Editing an antibody Fv against an Lrp/AsnC family regulator

The starting design is an antibody Fv that lies across the β-strands of an Lrp/AsnC family transcriptional regulator from the TACK group. Every structure here is a model, and every verdict on binding comes from computation, not measurement.

Target: METGYILFSLKPGQKKDFILRIRKVKHVKEARLVLGNWDAIAKVEAEDVKELEKVFFNNIDKIPGLASSRLYIKACPRTRK

Starting design: VH: QVQLVQSGAEVKKPGSSVKVSCKASGGLSPFDTISWVRQAPGQGLEWMGWILPVFDLTNYAQKFQGRVIITADESSNTAYMELNSLKSEDTAVYYCAKNGEFKDSDDDWVYIDVMDIWGQGTMVTVSS VL: DIVLTQTPLSLPVSLGDQASISCRSSQSLEDSDGNTLLHWYLQKPGQSPKLLIYKVSDRASGVPDRFSGSGSGTDFTLKISRVEAEDLGVYFCSQSLNSKVITFGAGTKLELK

The predicted pose of the binder on its target:
């Protein structure tokens, strides 16, 4: 299980529609609007980094209203004895 | 309820450095931002910069660029502000502050880059 | 940088008076979605600043309704309908429209006559 965080800049007037759409993406666990340097932020989880990147480029990065985005991947600790 | 607790007062000589800590009791959410603001005696508020700890992203006011270093230790929920090459005019109370999360008209939570929760302040005195 | 000009710098009052504090911005504080990012803080004597009002008119948690904010564009006002002793201190306006360079007004000291 790998965790990523995404910062979004959105086109004017697109915040409400964008937040509704991104919350419907299966791998998105949390999403919030931001008033400041960024327009939204999201937490995503997937089985591995490859799937995280697929979700980002294939599903999230194509949502209407997006101006730019930045994915930060935070590796989960693996379970060990 | 998040509380911001800062390290104690410091007396420093010109040319030295100071590092002030800011611990978020109750923890920080991944989307929280910590700002640093100072206030010289009898003066107004001066914003120094902020950090978004989850991303280790910082932004500094131009006046302090090159002298200030803002860091965070996510595991201990603590942010730090280090100010180098201290001068007498750096004598001030230094505050940390956290952004806020507020409900909008659709009953949805929104982060706003406003200083919602403030630490108690740390007096730094620079004297020879 | 966005300059915020507060007037007056000192506001002597009697308890029970109405008080009004002005903040003028060097440029509009409205973002592309119509949000106006002008905020008010109160610093009571010997205390840290405290968020009072955000986005022009929205009261922070626990702030009594005798505090009201108004304005648009570049001109903003904080009103206190009936000043109480706990309202004394310094009021700062602040903008976060450009969060890369957050700025404050110089402050208005609300004090007894």
């Amino acid at each position: 299980m790998e965790t990523g965080y995404i910062l979004f800049s959105l086109k004017p007037g697109q915040k409400k529609d964008f937040i509704l759409r991104i919350r419907k993406v299966k791998h998105v666990k949390e999403a919030r609007l931001v008033l400041g340097n960024w327009d939204a932020i999201a937490k995503v989880e997937a089985e591995d980094v490859k799937e995280l990147e697929k979700v980002f480029f294939n599903n999230i990065d194509k949502i209407p209203g997006l101006a730019s985005s930045r994915l930060y991947i935070k590796a989960c600790p693996r379970t060990r004895k | 309820q998040v509380q911001l607790v800062q390290s104690g007062a410091e007396v420093k000589k010109p040319g030295s450095s100071v590092k002030v800590s800011c611990k978020a009791s109750g923890g920080l959410s991944p989307f929280d931002t910590i700002s640093w603001v100072r206030q010289a005696p009898g003066q107004g508020l001066e914003w120094m910069g902020w950090i978004l700890p989850v991303f280790d992203l910082t932004n500094y006011a131009q006046k302090f660029q090159g002298r200030v270093i803002i860091t965070a230790d996510e595991s201990s929920n603590t942010a730090y502000m280090e100010l180098n090459s201290l001068k007498s005019e750096d004598t001030a109370v230094y505050y940390c502050a956290k952004n806020g999360e507020f409900k909008d008209s659709d009953d949805d939570w929104v982060y706003i880059d406003v200083m919602d929760i403030w630490g108690q302040g740390t007096m730094v005195t620079v004297s020879s | 940088d966005i300059v915020l000009t507060q007037t007056p710098l000192s506001l002597p009052v009697s308890l029970g008076d109405q008080a009004s504090i002005s903040c003028r911005s060097s440029q509009s504080l409205e973002d592309s979605d119509g949000n106006t990012l002008l905020h008010w803080y109160l610093q009571k004597p010997g205390q840290s600043p405290k968020l009072l009002i955000y986005k022009v008119s929205d009261r922070a948690s626990g702030v009594p309704d005798r505090f009201s904010g108004s304005g648009s564009g570049t001109d903003f006002t904080l009103k206190i309908s009936r000043v109480e002793a706990e309202d004394l201190g310094v009021y700062f306006c602040s903008q976060s429209l450009n969060s890369k360079v957050i700025t404050f007004g110089a402050g208005t000291k609300l004090e007894l006559k």

Numbering is sequential along each chain. Binder residues are marked VH or VL, and unmarked residues are the target's. CDR-H3 pairs backbone to backbone with strand residues L33 and L35, while its acidic side chains reach K16, R23 and R32. CDR-H1 and CDR-H2 cover Y5 and L7, and VL meets L35 and the loops at P12 and N37. Each variant is compared with the reference, the best design so far.

VL D33 in CDR-L1 forms a salt bridge with K15, and VL S99 in CDR-L3 touches N37. Is it true that VL D33E with VL S99I changes binding very little? No, predicted binding deteriorates. The isoleucine reaches G36 and N37, but the glutamate loses the salt bridge. Its extra length may misplace the charge, though either edit could be responsible.

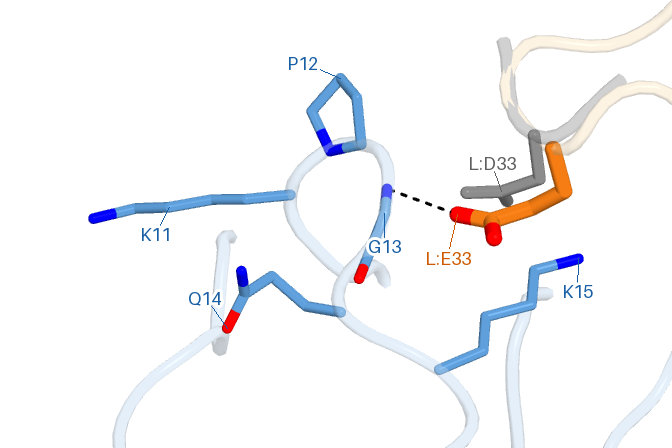
VL D33E near target G13 and K15, with the old side chain gray, the new one orange and the target blue. These views use one predicted model apiece and draw its polar contacts as dashes; some don't hold up in repeat predictions, and the text doesn't count them.

VH Y111 in CDR-H3 lies against R32 and V34 while its backbone bonds to L33 and L35. What is the expected outcome of VH Y111I? Binding likely improves, and this variant becomes the reference. The contacts are unchanged, but a compact, β-branched side chain favors strand geometry and may fit better beside V34.

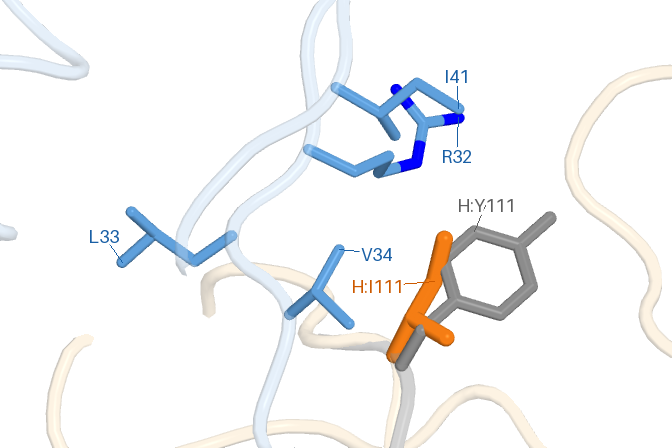
VH Y111I with target R32, L33, V34 and I41.

VH F55 in CDR-H2 sits among Y5, L7, I41 and Y72. Does predicted binding get worse or better with VH F55W? Worse, most likely. Tryptophan loses I41, and VH F31 and VH V54 also shed contacts, suggesting that the larger ring crowds this hydrophobic patch.

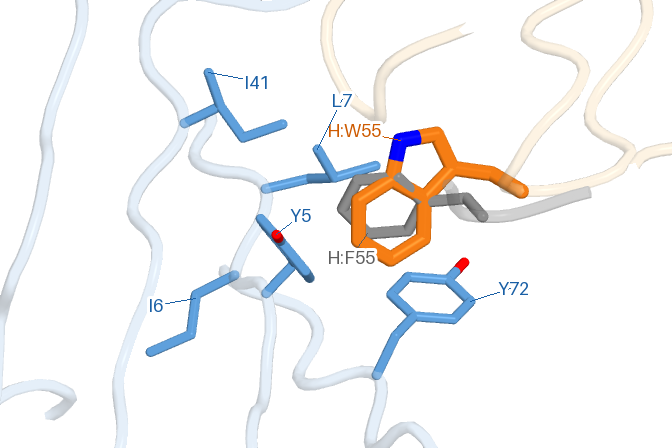
VH F55W with target Y5, L7, I41 and Y72.

VH I112 rests on L35, and VL L97 grazes G36. After VH I112E with VL L97E, does the binder hold more or less avidly? Much less avidly, the model suggests. VH E112 hydrogen-bonds to the backbone of L35 and N37 but gives up the hydrophobic contact, and VL E97 finds no lasting partner. Burying charge here is probably costly, though the edits cannot be separated.

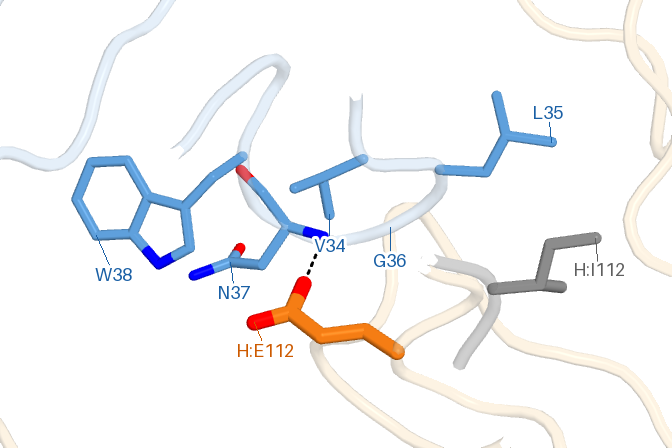
VH I112E near target L35 and N37, with the old binder laid onto the new pose.

VL K100 in CDR-L3 makes a backbone hydrogen bond to N37. Is VL K100R predicted to be enhancing, neutral or detrimental? Neutral, so the reference stays. Arginine keeps the charge and only brushes N37, which suggests that the bond contributes little.

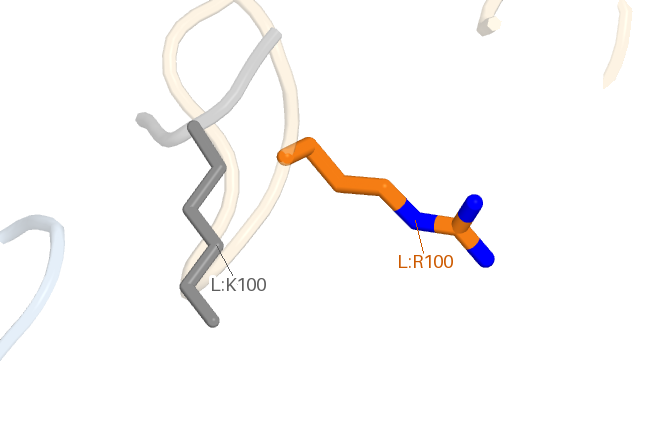
VL K100R, with the old binder laid onto the new pose and no target residue close enough to draw.

Nearby, VL N98 has only slight contact with N37. Is it true that VL N98S makes little difference? Yes, predicted binding holds steady. Serine is just as peripheral, so the target probably senses little change.

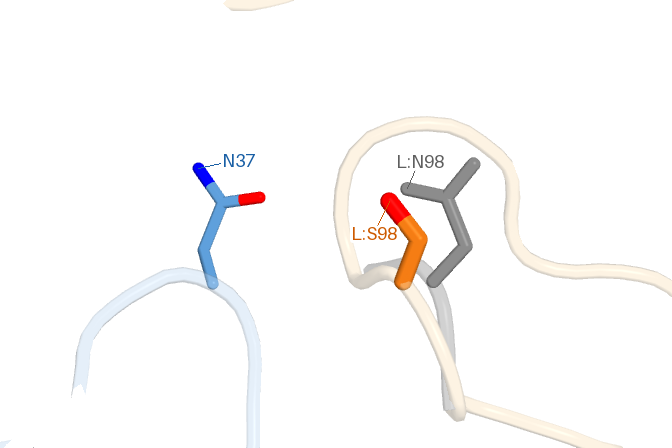
VL N98S beside target N37.

VH I111 meets R32 and V34, and VH D113 bonds to the backbone of L35. What should we expect from VH I111F with VH D113N? Binding is likely impaired. Both keep their contacts, although VL K100 loses its bond to N37. An aromatic ring may suit VH 111 less well, but the lost charge could also matter.

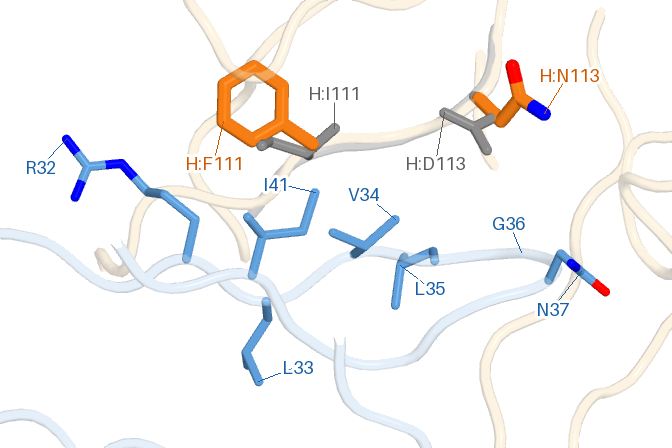
VH I111F and VH D113N along target R32 to N37.

VH V54 in CDR-H2 touches Y5. Is VH V54Y better or worse for predicted binding? Most likely neither, and it is not kept. Tyrosine also reaches K74, but losses elsewhere, including the salt bridge from VH D104 to K16, may offset that gain.

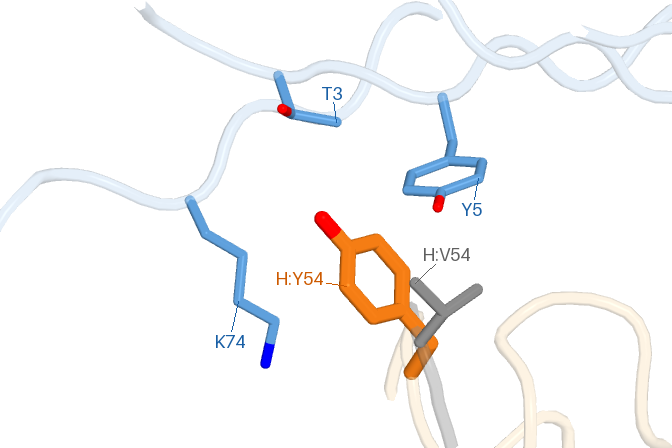
VH V54Y with target T3, Y5 and K74.

The backbone of VH I111 pairs with L33 and L35. Does VH I111P bind more or less avidly? Far less avidly, by prediction. The model cannot place this variant reliably, so its contacts are unknown. Proline lacks an amide hydrogen and would plausibly break the strand pairing.

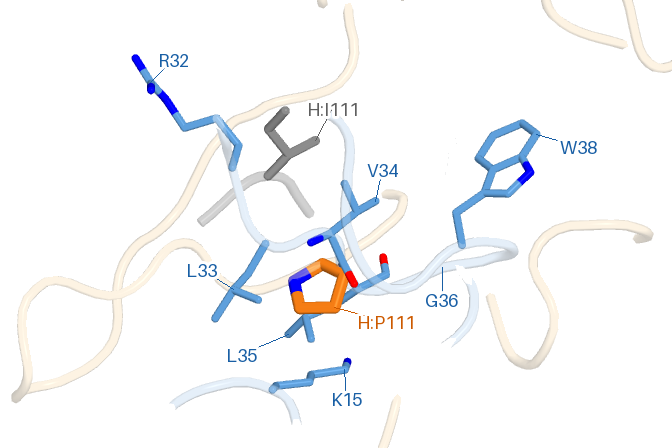
VH I111P laid onto the earlier design's pose, near target R32 to G36.

VL L37 in CDR-L1 leans against L35. Would you class the predicted effect of VL L37N as enhancing, neutral or detrimental? Strongly detrimental. Asparagine makes no stable contact with the target, and a polar amide is probably poor cover for a leucine.

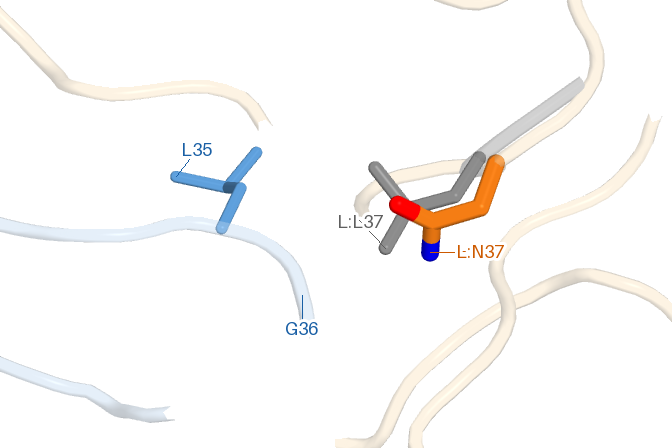
VL L37N near target L35 and G36.

VH I111 still has its side chain against R32 and V34. Is it true that VH I111W barely changes binding? No, predicted binding deteriorates sharply. The same contacts and backbone bonds remain, so they do not explain the drop. Excess bulk would fit the tyrosine and phenylalanine results.

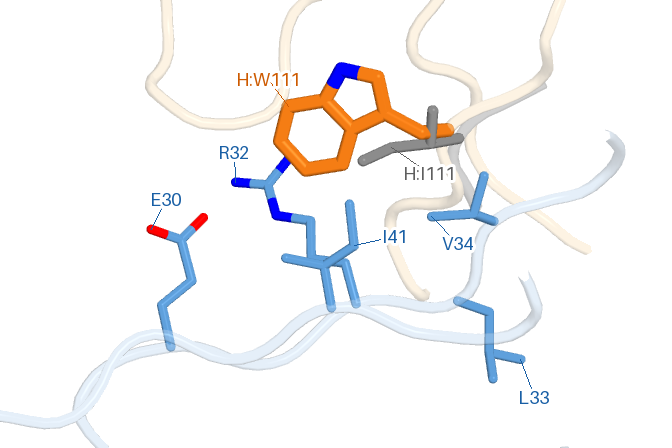
VH I111W with target E30, R32, V34 and I41.

VH E101 in CDR-H3 forms a salt bridge with R32. What outcome is expected for VH E101W? Binding likely improves, giving a new reference. Tryptophan gives up the salt bridge but stays against R32, and VH F31 gains K43. A broad ring on arginine may offer a cation–π interaction worth more than the ion pair.

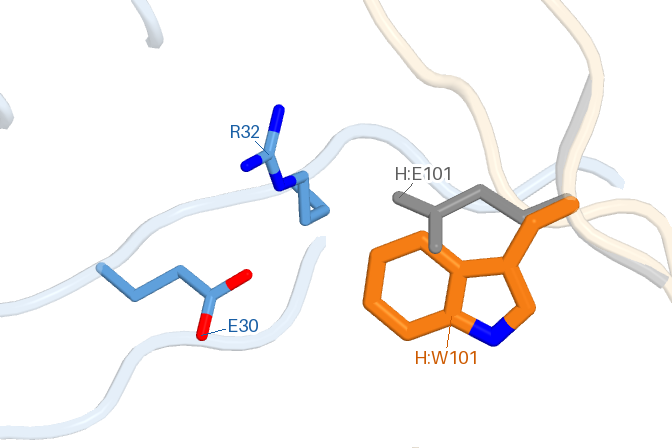
VH E101W with target E30 and R32.

VH W101 now lies on R32, and VL N35 in CDR-L1 touches L35. Does predicted binding get worse or better with VH W101Y and VL N35S? Worse, most likely. Both smaller side chains only skim their partners, and VH D108 loses a salt bridge to K16. Thinner coverage at either site could be the cause.

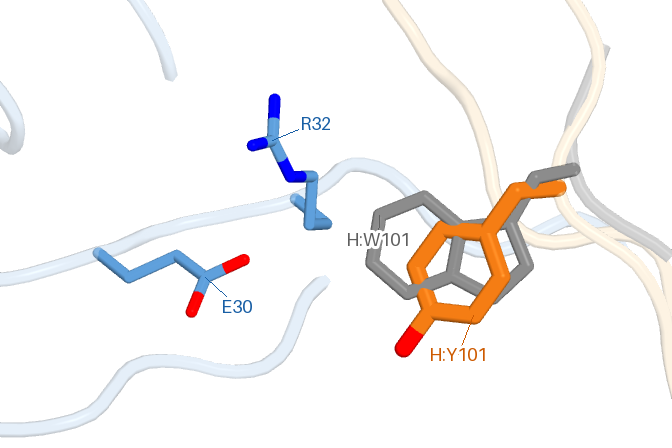
VH W101Y with target E30 and R32.

VH W50 in CDR-H2 contacts N37 and W38, and VH V110 in CDR-H3 contacts L33. After VH W50F with VH V110Y, is binding more or less avid? More avid, the prediction suggests, and both edits enter the reference. Phenylalanine keeps only N37, tyrosine spans L33 and L35, and VH W109 gains a backbone hydrogen bond to R32. Fuller coverage of the strand may help, but neither edit is tested alone.

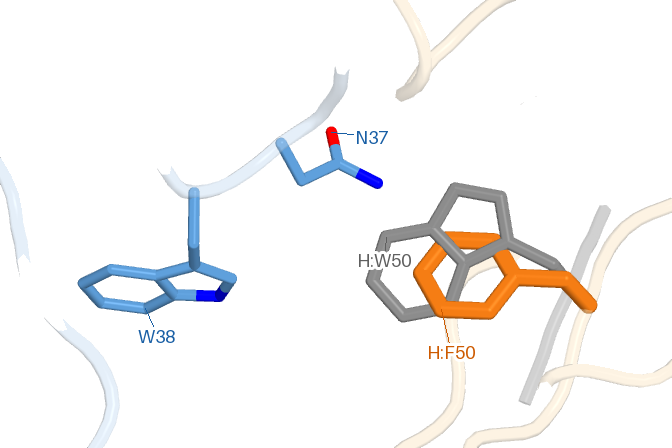
VH W50F with target N37 and W38.

VH P30 in CDR-H1 sits on Y5, and VH I112 on L35. Is VH P30I with VH I112L expected to be enhancing, neutral or detrimental? Detrimental. VH I30 leaves Y5 for K43, VH L112 keeps L35, and VH W109 loses its bond to R32. Losing proline's rigidity or isoleucine's β-branching might shift the loops.

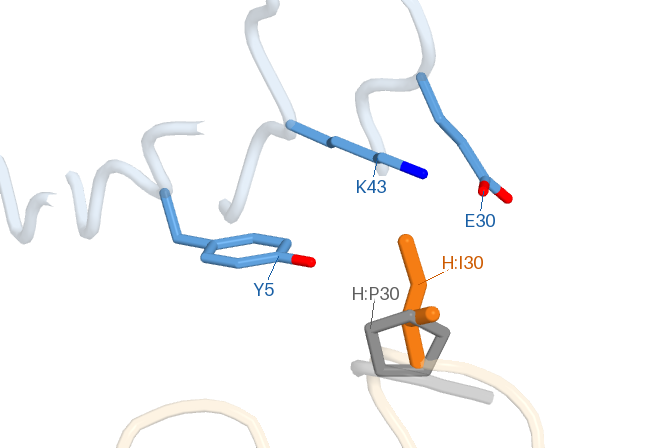
VH P30I with target Y5, E30 and K43.

VH W101 covers R32 in the reference. Is it true that the reversion VH W101E has little effect? No, predicted binding falls steeply. The glutamate's salt bridge returns, but VH D108 loses its bridges to K16 and R32. The two acids may compete for the arginine, whereas a ring leaves it available.

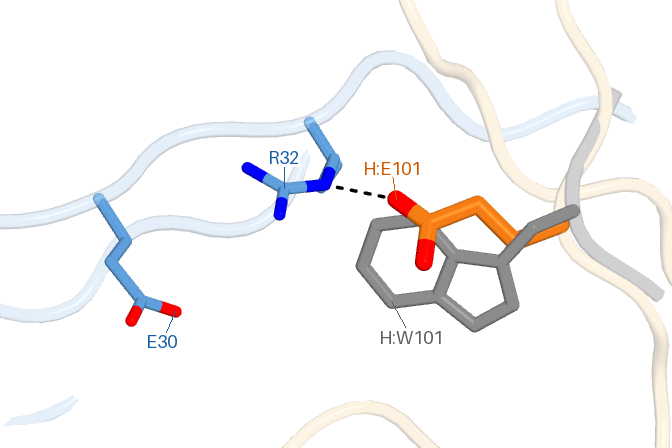
VH W101E with target E30 and R32.

VL D31 in CDR-L1 makes glancing contact with L35. What is the expected result of VL D31N? Binding is likely comparable, and the reference stands. Asparagine sits just as lightly, so this charge seems dispensable.

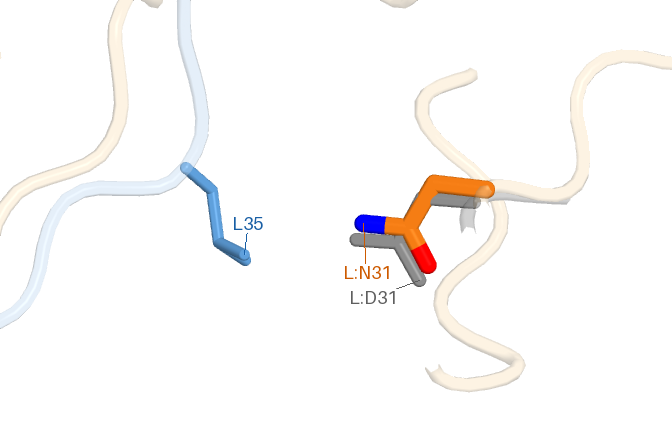
VL D31N near target L35.

VH Y110 spans L33 and L35, and VH I111 meets R32 and V34. Is predicted binding worse or better with VH Y110V and VH I111Y, which restore the starting residues? Much worse, most likely. Valine loses L33, tyrosine loses R32, and both VH D108 and VH W109 give up bonds to R32. The pair probably fits the strand less closely, though the blame cannot be divided.

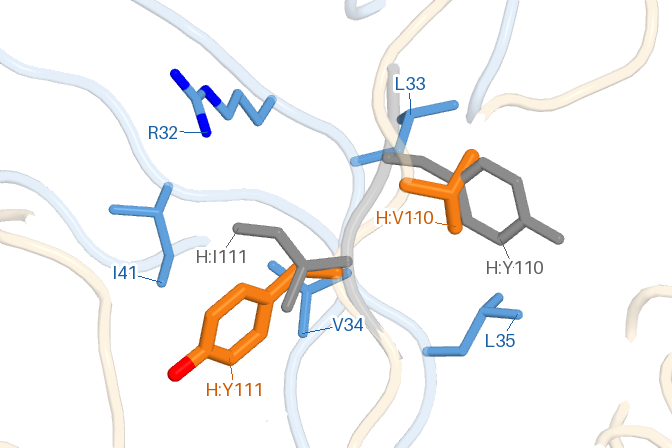
VH Y110V and VH I111Y along target R32 to L35.

The best design overall carries VH W50F, VH E101W, VH V110Y and VH Y111I. It is predicted to bind far better than the start, with a confidently modelled interface.

Final design: VH: QVQLVQSGAEVKKPGSSVKVSCKASGGLSPFDTISWVRQAPGQGLEWMGFILPVFDLTNYAQKFQGRVIITADESSNTAYMELNSLKSEDTAVYYCAKNGWFKDSDDDWYIIDVMDIWGQGTMVTVSS VL: DIVLTQTPLSLPVSLGDQASISCRSSQSLEDSDGNTLLHWYLQKPGQSPKLLIYKVSDRASGVPDRFSGSGSGTDFTLKISRVEAEDLGVYFCSQSLNSKVITFGAGTKLELK

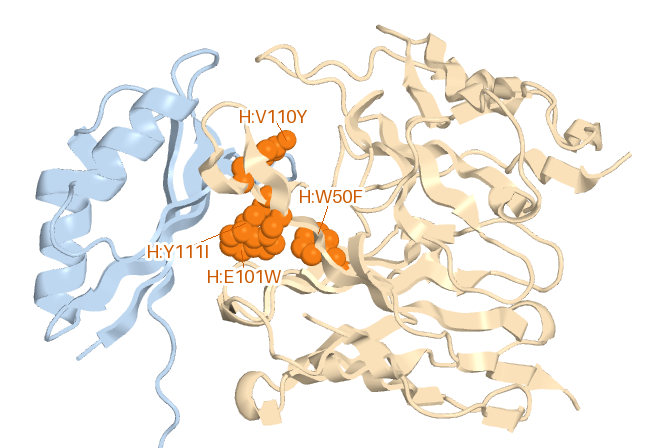
The whole final complex, target pale blue and binder pale orange, with side chains that differ from the start as orange spheres.

The predictions favor a binder that pairs its backbone with the target's strand from R32 to L35 and covers it closely. That means compact isoleucine at VH 111, tryptophan at VH 101 against R32, and hydrophobic residues at VH 112 and VL 37 around L35. Tyrosine at VH 110 is favored together with phenylalanine at VH 50. The Y5 and L7 patch suits phenylalanine at VH 55, and the best design keeps acidic residues facing K15, K16 and R23.

The predictions disfavor proline or large aromatics at VH 111, glutamate at VH 101, tryptophan at VH 55, and polar replacements for the hydrophobic residues around L35. The edits tried at VH 54, VL 31, VL 98 and VL 100 are tolerated but bring no predicted gain.